Nanobody variants against an archaeal DUF3892 domain-containing protein

A tryptophan in a loop near the N terminus marks the site where this nanobody meets its target, a DUF3892 domain-containing protein from Archaea. Around it, strands and loops present a mixture of aliphatic and positively charged side chains. All structures and changes in binding described here come from computation, and none has been measured.

Target sequence: MAKWADYLISEVKYGKNHLIEEVKFHTDVDGVISEPKMVDRSQIAHNVKNGKTYRIIFHSLKGWKLGNLINVLRVSGDYFIRIDKNKVDRDFLGQIPEF

Starting nanobody sequence: EVQLVESGGGLVQPGGSLRLSCAASGFTSSNYQMGWFRQAPGQEREFVAWIIWDTGSTRYSDSAKGRFTISRDNAKNTVYLQMNSLKPEDTGVYFCAKSYYLTRRPDVYDSWGQGTQVTVSS

Backbone model:
Amino acid sequence: MAKWADYLISEVKYGKNHLIEEVKFHTDVDGVISEPKMVDRSQIAHNVKNGKTYRIIFHSLKGWKLGNLINVLRVSGDYFIRIDKNKVDRDFLGQIPEF
Amino acid sequence: EVQLVESGGGLVQPGGSLRLSCAASGFTSSNYQMGWFRQAPGQEREFVAWIIWDTGSTRYSDSAKGRFTISRDNAKNTVYLQMNSLKPEDTGVYFCAKSYYLTRRPDVYDSWGQGTQVTVSS
Repeated sequence: MAKWADYLISEVKYGKNHLIEEVKFHTDVDGVISEPKMVDRSQIAHNVKNGKTYRIIFHSLKGWKLGNLINVLRVSGDYFIRIDKNKVDRDFLGQIPEF
Repeated sequence: EVQLVESGGGLVQPGGSLRLSCAASGFTSSNYQMGWFRQAPGQEREFVAWIIWDTGSTRYSDSAKGRFTISRDNAKNTVYLQMNSLKPEDTGVYFCAKSYYLTRRPDVYDSWGQGTQVTVSS
């Protein structure tokens, strides 16, 4: 059974140098979006490397609105996690709430 | 400004197949879900399947699983519904729809096509 994505990110905490410190993520459990859990930056990158998908979601009165899939981009020997494909030295998950 | 046009409906015998098409135009973003719904006379619109445009991930109603396949062709901005092993209870008007939300609820879909009639009778 296909999912909207393996993991769904609703909130982000940025740390030093505008790199992700943690995100709140959800799973699609038989079409029902789970309660959030926390995951750190390195775990996101590891999961993406292993073929898992992450998608941004926005909470609204109509439910969860679809956002972008994330990318893990190589820049100057490092990696950065972004909703676009711009190769810059910063993470960016768009306009989701920060905690 | 999104326009959706269905085609491919018709009369078919039980056990037969049809392929519905939904040509889409006016998209401003790839973050949407396309769906197929159907409506029999005197009934409410019923979810059949959805597809997430950017990944191609799909989900089906219980009645559609194993018999129907939703797909898309990015180059043609077209969504398809391949219907196999058709039954009389599949009869109805089939609608293509678009939503920016993760949903099976028809009232959360923003744009709808005109519908195409599918009739399955012996």

Numbering runs sequentially along each chain, without an antibody scheme, and all mutations are in the binder. In the starting design, which is the initial lead, binder W50, I52 and L102 gather around target W4. CDR3 pairs its backbone with target W64 and L66, while CDR1 lies against target G67 and N68.

The first candidate, W50->I + I52->E, is predicted to destabilize the complex. Both CDR2 residues originally rest against target W4, and the mutant cannot be placed reliably. Shrinking one hydrophobic side chain and charging the other probably leaves the target's indole ring poorly covered.

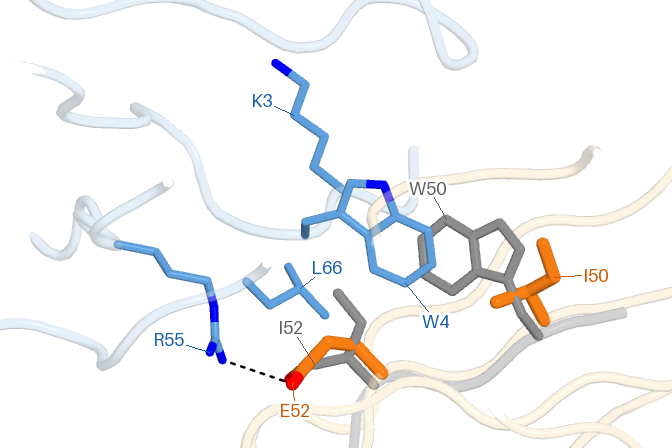
Binder mutations W50->I + I52->E, with old side chains gray, new ones orange, and target K3, W4, R55 and L66 blue. These views use one predicted model apiece and draw its polar contacts as dashes; a bond that most other predictions lack is treated as absent in the text.

S57->D is also predicted to destabilize the complex. In the current lead, this CDR2 serine hydrogen-bonds to the backbone of target K3. The mutant's binding geometry is uncertain, but aspartate cannot donate a hydrogen bond as a hydroxyl can, which may explain the loss.

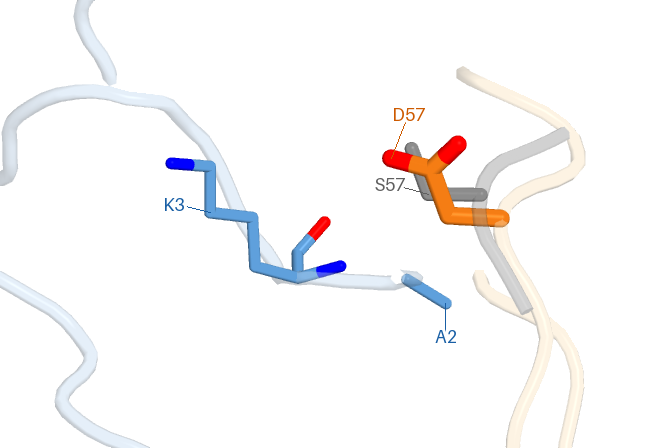
Binder mutation S57->D beside target A2 and K3.

With Y101->L, the prediction is a strong destabilization. The CDR3 tyrosine lies against target K62, W64 and K65, whereas the leucine variant yields no dependable arrangement. A flat ring may suit this surface of lysine chains and tryptophan better than a branched side chain does.

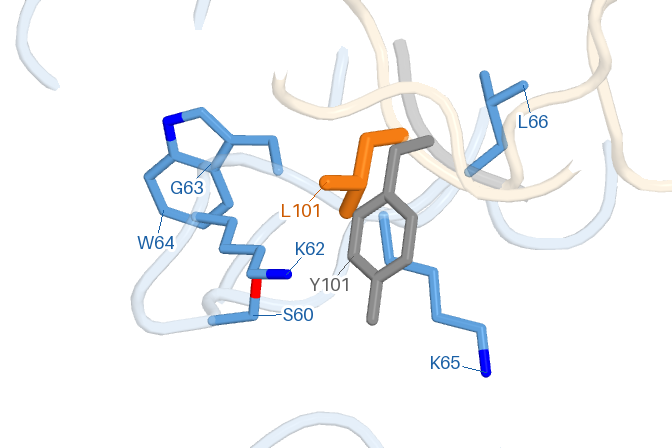
Binder mutation Y101->L with target S60 and K62 through L66.

D54->L + T103->N is predicted to destabilize the complex greatly. Binder D54 in CDR2 forms a salt bridge with target R55, while T103 in CDR3 only grazes target W4. The new contacts cannot be assigned. Loss of the charge pair is the likelier cause, although the two mutations are not separated.

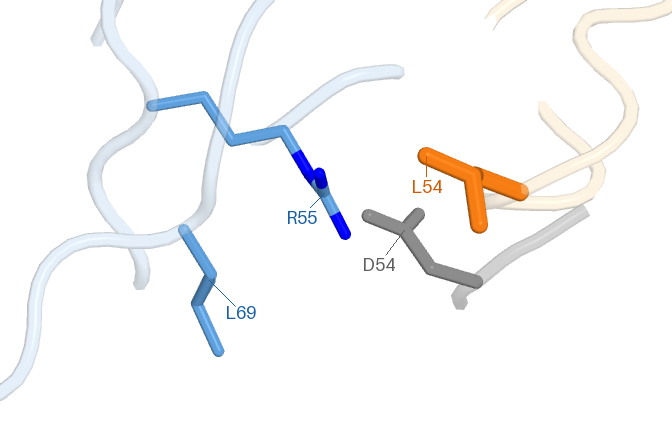
Binder mutation D54->L near target R55 and L69.

Combining D54->S + R59->Y gives a predicted destabilization. This removes two CDR2 charges: D54 pairs with target R55, and R59 pairs with target D28 while touching target D30 and hydrogen-bonding to its backbone. With no trustworthy model of the mutant, either loss could be responsible.

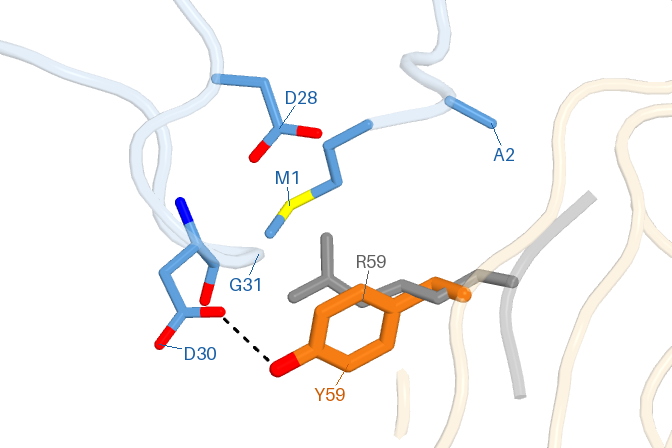
Binder mutation R59->Y with target M1, A2, D28, D30 and G31.

Y32->F is predicted to stabilize the complex, and this candidate becomes the current lead. The mutation removes a hydroxyl from a CDR1 ring that makes only glancing contact with target L66, both before and after. The contacts do not explain the gain.

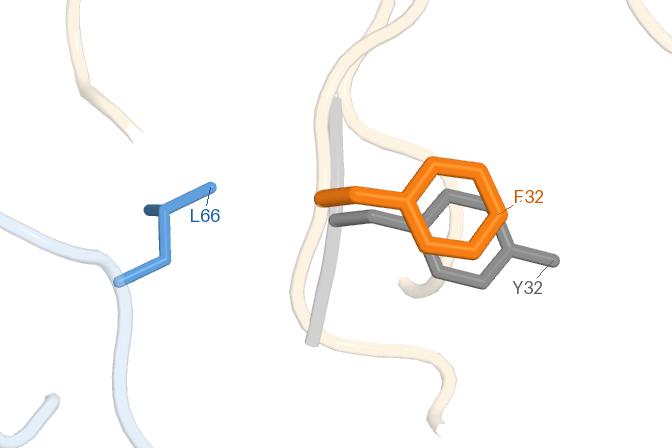
Binder mutation Y32->F next to target L66.

For S57->E + L102->F, a large destabilization is predicted. In the current lead, S57 bonds to the backbone of target K3, and L102 in CDR3 nestles against target W4 and L66 while pairing its backbone with target W64. The mutant has no reliable placement. A lost hydroxyl and added bulk at the center of the interface may both contribute.

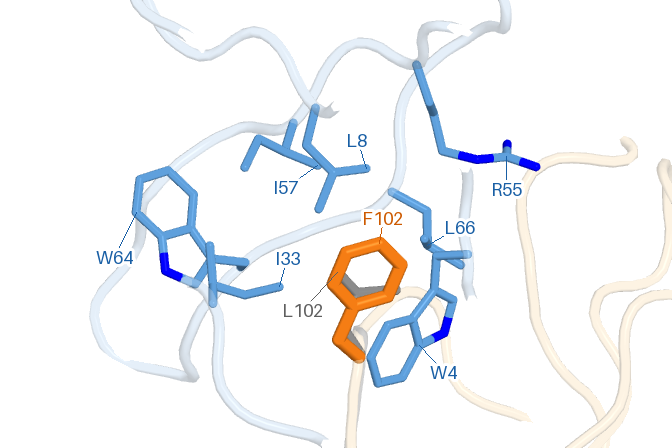
Binder mutation L102->F among target W4, L8, I33, R55, I57, W64 and L66.

Y100->D leaves predicted stability essentially unchanged and is not kept. Either residue at this CDR3 position lies along target K65 and makes a backbone hydrogen bond with target L66. Elsewhere, binder V108 regains a contact with target K62 that has loosened in the current lead. A bond between backbones needs no particular side chain, which may explain the tolerance.

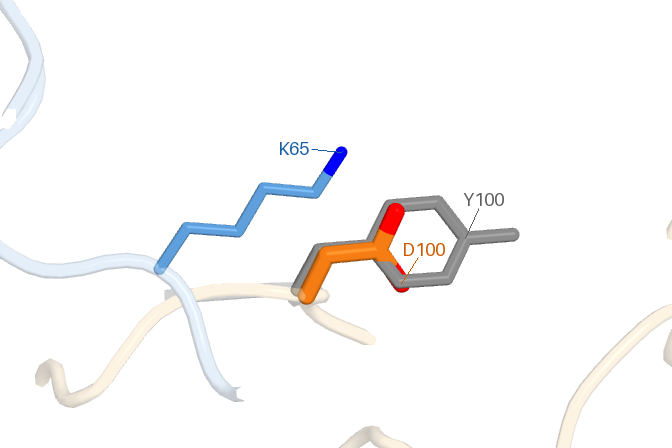
Binder mutation Y100->D alongside target K65.

The pair D54->A + V108->A is predicted to destabilize the complex severely. Alanine cannot keep the salt bridge from binder D54 to target R55, and V108 in CDR3 has only a marginal contact with target K62 to lose. Suspicion again falls on the salt bridge, though the mutant's structure is uncertain.

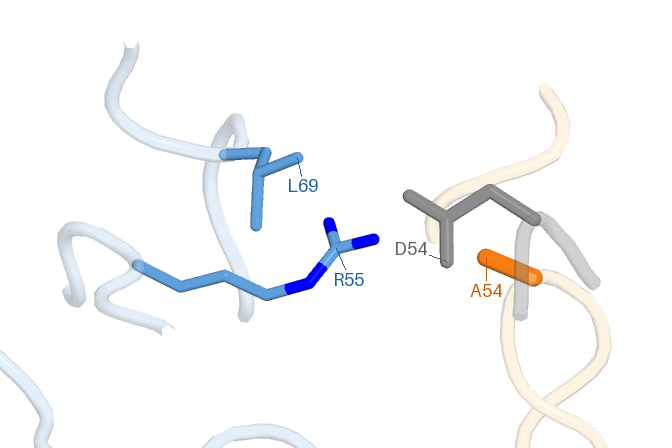
Binder mutation D54->A near target R55 and L69.

A less stable complex is predicted for W50->L + L102->F. Binder L50 still touches target W4, but offers less surface than tryptophan. Binder F102 keeps the contact with target W4 and the backbone bond to W64, but leaves target L66 and meets D28, G31, I33 and W64. This wider reach apparently fails to offset the changes at the hydrophobic center.

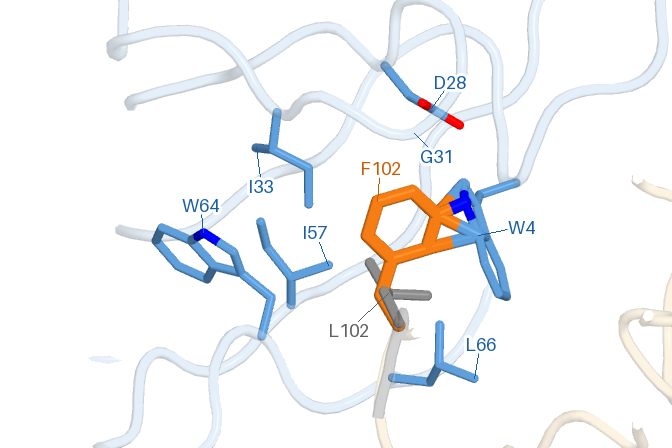
Binder mutation L102->F with target W4, D28, G31, I33, I57, W64 and L66.

N31->L + D54->Y is predicted to destabilize the complex sharply. Binder N31 in CDR1 lies across target L66, G67 and N68 and hydrogen-bonds to N68. How the mutant would sit is unclear, but leucine has no polar side-chain group, and tyrosine lacks the charge that complements target R55.

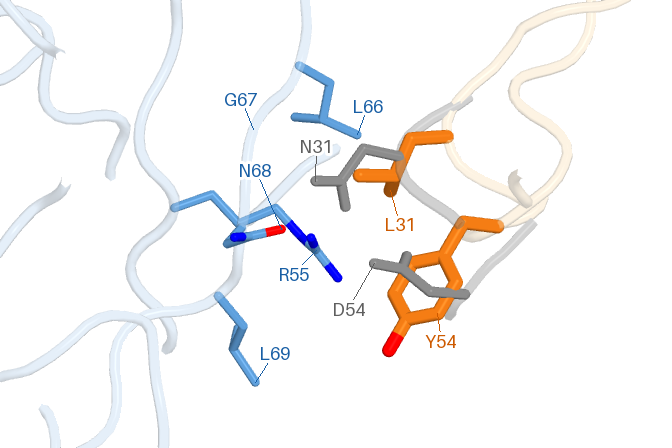
Binder mutations N31->L + D54->Y with target R55 and L66 through L69.

D54->S + R59->Y, now applied to the lead carrying F32, is predicted to destabilize the complex strongly. Binder S54 reaches target R55 with a hydrogen bond in place of the salt bridge. Binder R59, which in this lead simply rests against target D30, gives way to a tyrosine that skims target A2 and D30. A neutral hydrogen bond seems a poor substitute for the charge pair, though the tyrosine may share the blame.

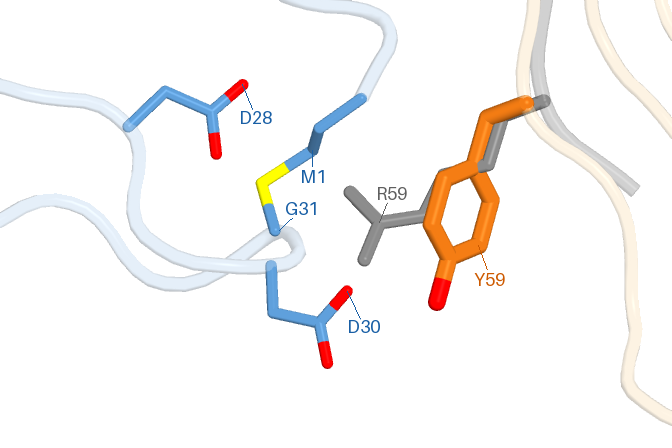
Binder mutation R59->Y beside target M1, D28, D30 and G31.

On its own, L102->Y brings a predicted destabilization. The tyrosine keeps the contact with target W4 and the backbone bond to W64, reaches target D28, G31 and I33, and hydrogen-bonds to D28. Like phenylalanine, however, it gives up target L66, and binder Q33 also loses a hydrogen bond to target W4. Leucine appears to fit here better than an aromatic ring.

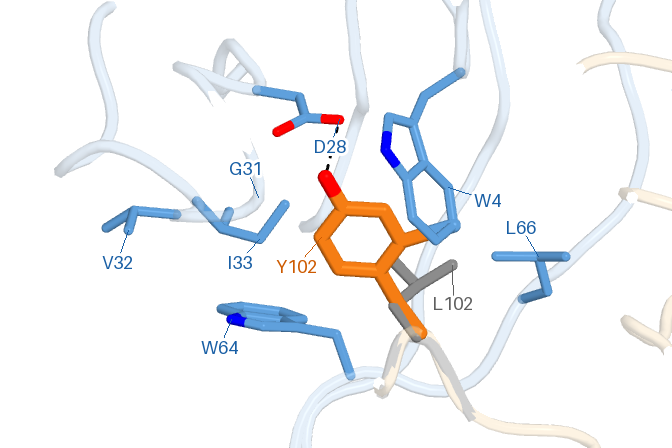
Binder mutation L102->Y among target W4, D28, G31, V32, I33, W64 and L66.

N31->Y + R59->H is predicted to destabilize the complex. Binder Y31 preserves the contacts with target L66, G67 and N68, including the hydrogen bond. Binder H59 loses the contact with target D30 and only brushes target M1 and A2. These modest changes do not reveal which mutation is at fault.

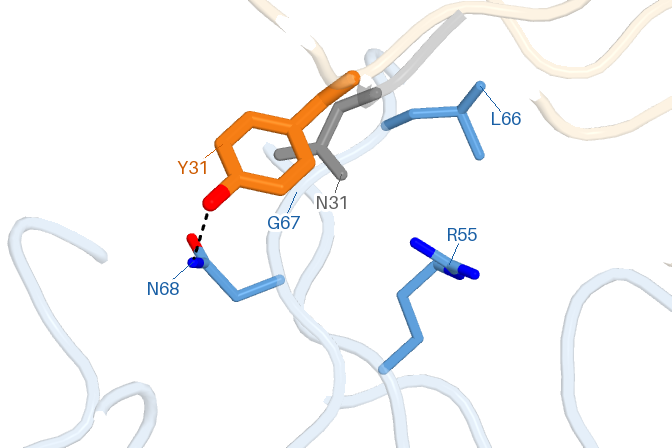
Binder mutation N31->Y with target R55, L66, G67 and N68.

R59->A + Y100->D is predicted to stabilize the complex, and both mutations join F32 in the current lead. Binder A59 gives up target D30 and scarcely reaches target A2, while D100 keeps the contact with target K65 and the backbone bond to L66. Since Y100->D alone is neutral on the same lead, the gain probably comes from the alanine or from the combination. The contacts offer no clear reason.

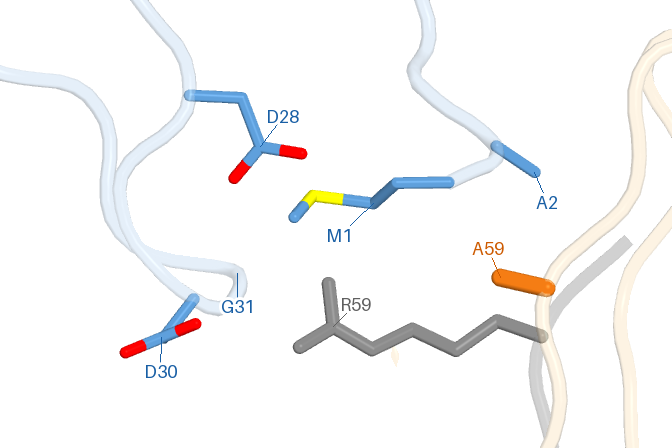
Binder mutation R59->A near target M1, A2, D28, D30 and G31.

For I52->L + Y101->H, the prediction is further stabilization, and both are carried forward. Binder L52 touches target W4 and L66 as isoleucine does. Binder H101 retains the contacts with target K62, W64 and K65, adds G63, and hydrogen-bonds to target S60. Elsewhere, binder D100 gains a salt bridge with target K65 and binder V108 settles against target K62, while binder T55 leaves target L69. A compact polar ring plausibly suits this loop, but neither mutation is tested alone.

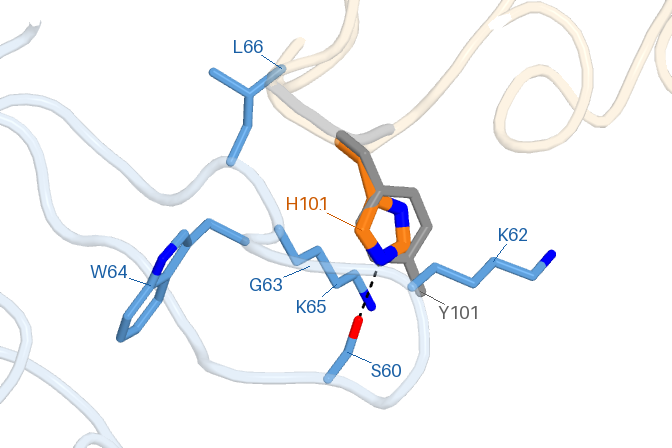
Binder mutation Y101->H with target S60 and K62 through L66.

N31->H + F32->V is predicted to destabilize the complex and is not kept. Binder H31 retains target L66 and trades target G67 for a contact and hydrogen bond with N68. Binder V32, like phenylalanine, is only at the fringe of target L66. Binder L102 also loses its packing against target W64, suggesting that CDR1 changes can disturb the seating of CDR3.

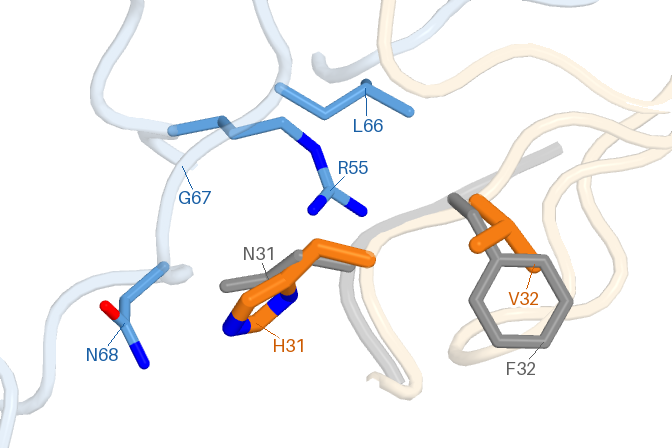
Binder mutations N31->H + F32->V beside target R55, L66, G67 and N68.

The best design overall carries Y32->F + I52->L + R59->A + Y100->D + Y101->H. It is predicted to form a much more stable complex than the starting design, and its interface is modelled with confidence.

Final nanobody sequence: EVQLVESGGGLVQPGGSLRLSCAASGFTSSNFQMGWFRQAPGQEREFVAWILWDTGSTAYSDSAKGRFTISRDNAKNTVYLQMNSLKPEDTGVYFCAKSDHLTRRPDVYDSWGQGTQVTVSS

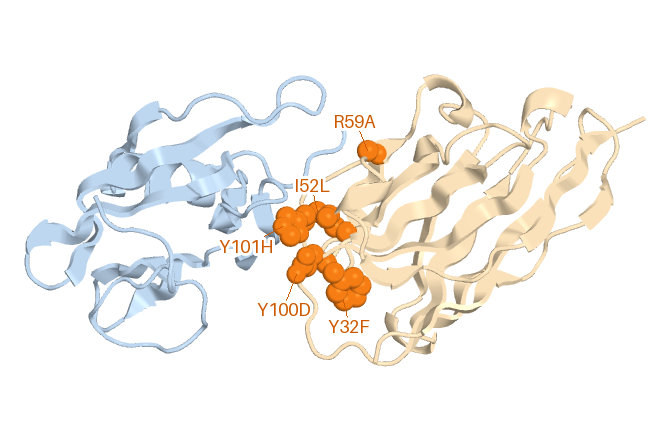
The whole final complex, with the target pale blue, the binder pale orange, and side chains that differ from the start as orange spheres.

The predictions favor a binder that surrounds target W4 and L66 with hydrophobic side chains, here W50, L52 and L102, supported by a hydrogen bond from binder Q33 to target W4. They also favor aspartate at binder position 54, opposite target R55. Every candidate lacking it fares worse, although each carries a second mutation.

Along CDR3, the favored design keeps its backbone bonds to target W64 and L66 and has a ring at position 101, where histidine can also reach target S60. Binder position 100 accepts tyrosine or aspartate, and the acid can pair with target K65. Toward the edges, the preferred binder has N31, F32, S57 and a small residue at position 59. The predictions argue against leucine at binder position 101, aromatic rings at 102 and acids at 57, and, on the evidence of paired mutations only, against a smaller residue at 50, a charge at 52 or a neutral residue at 54.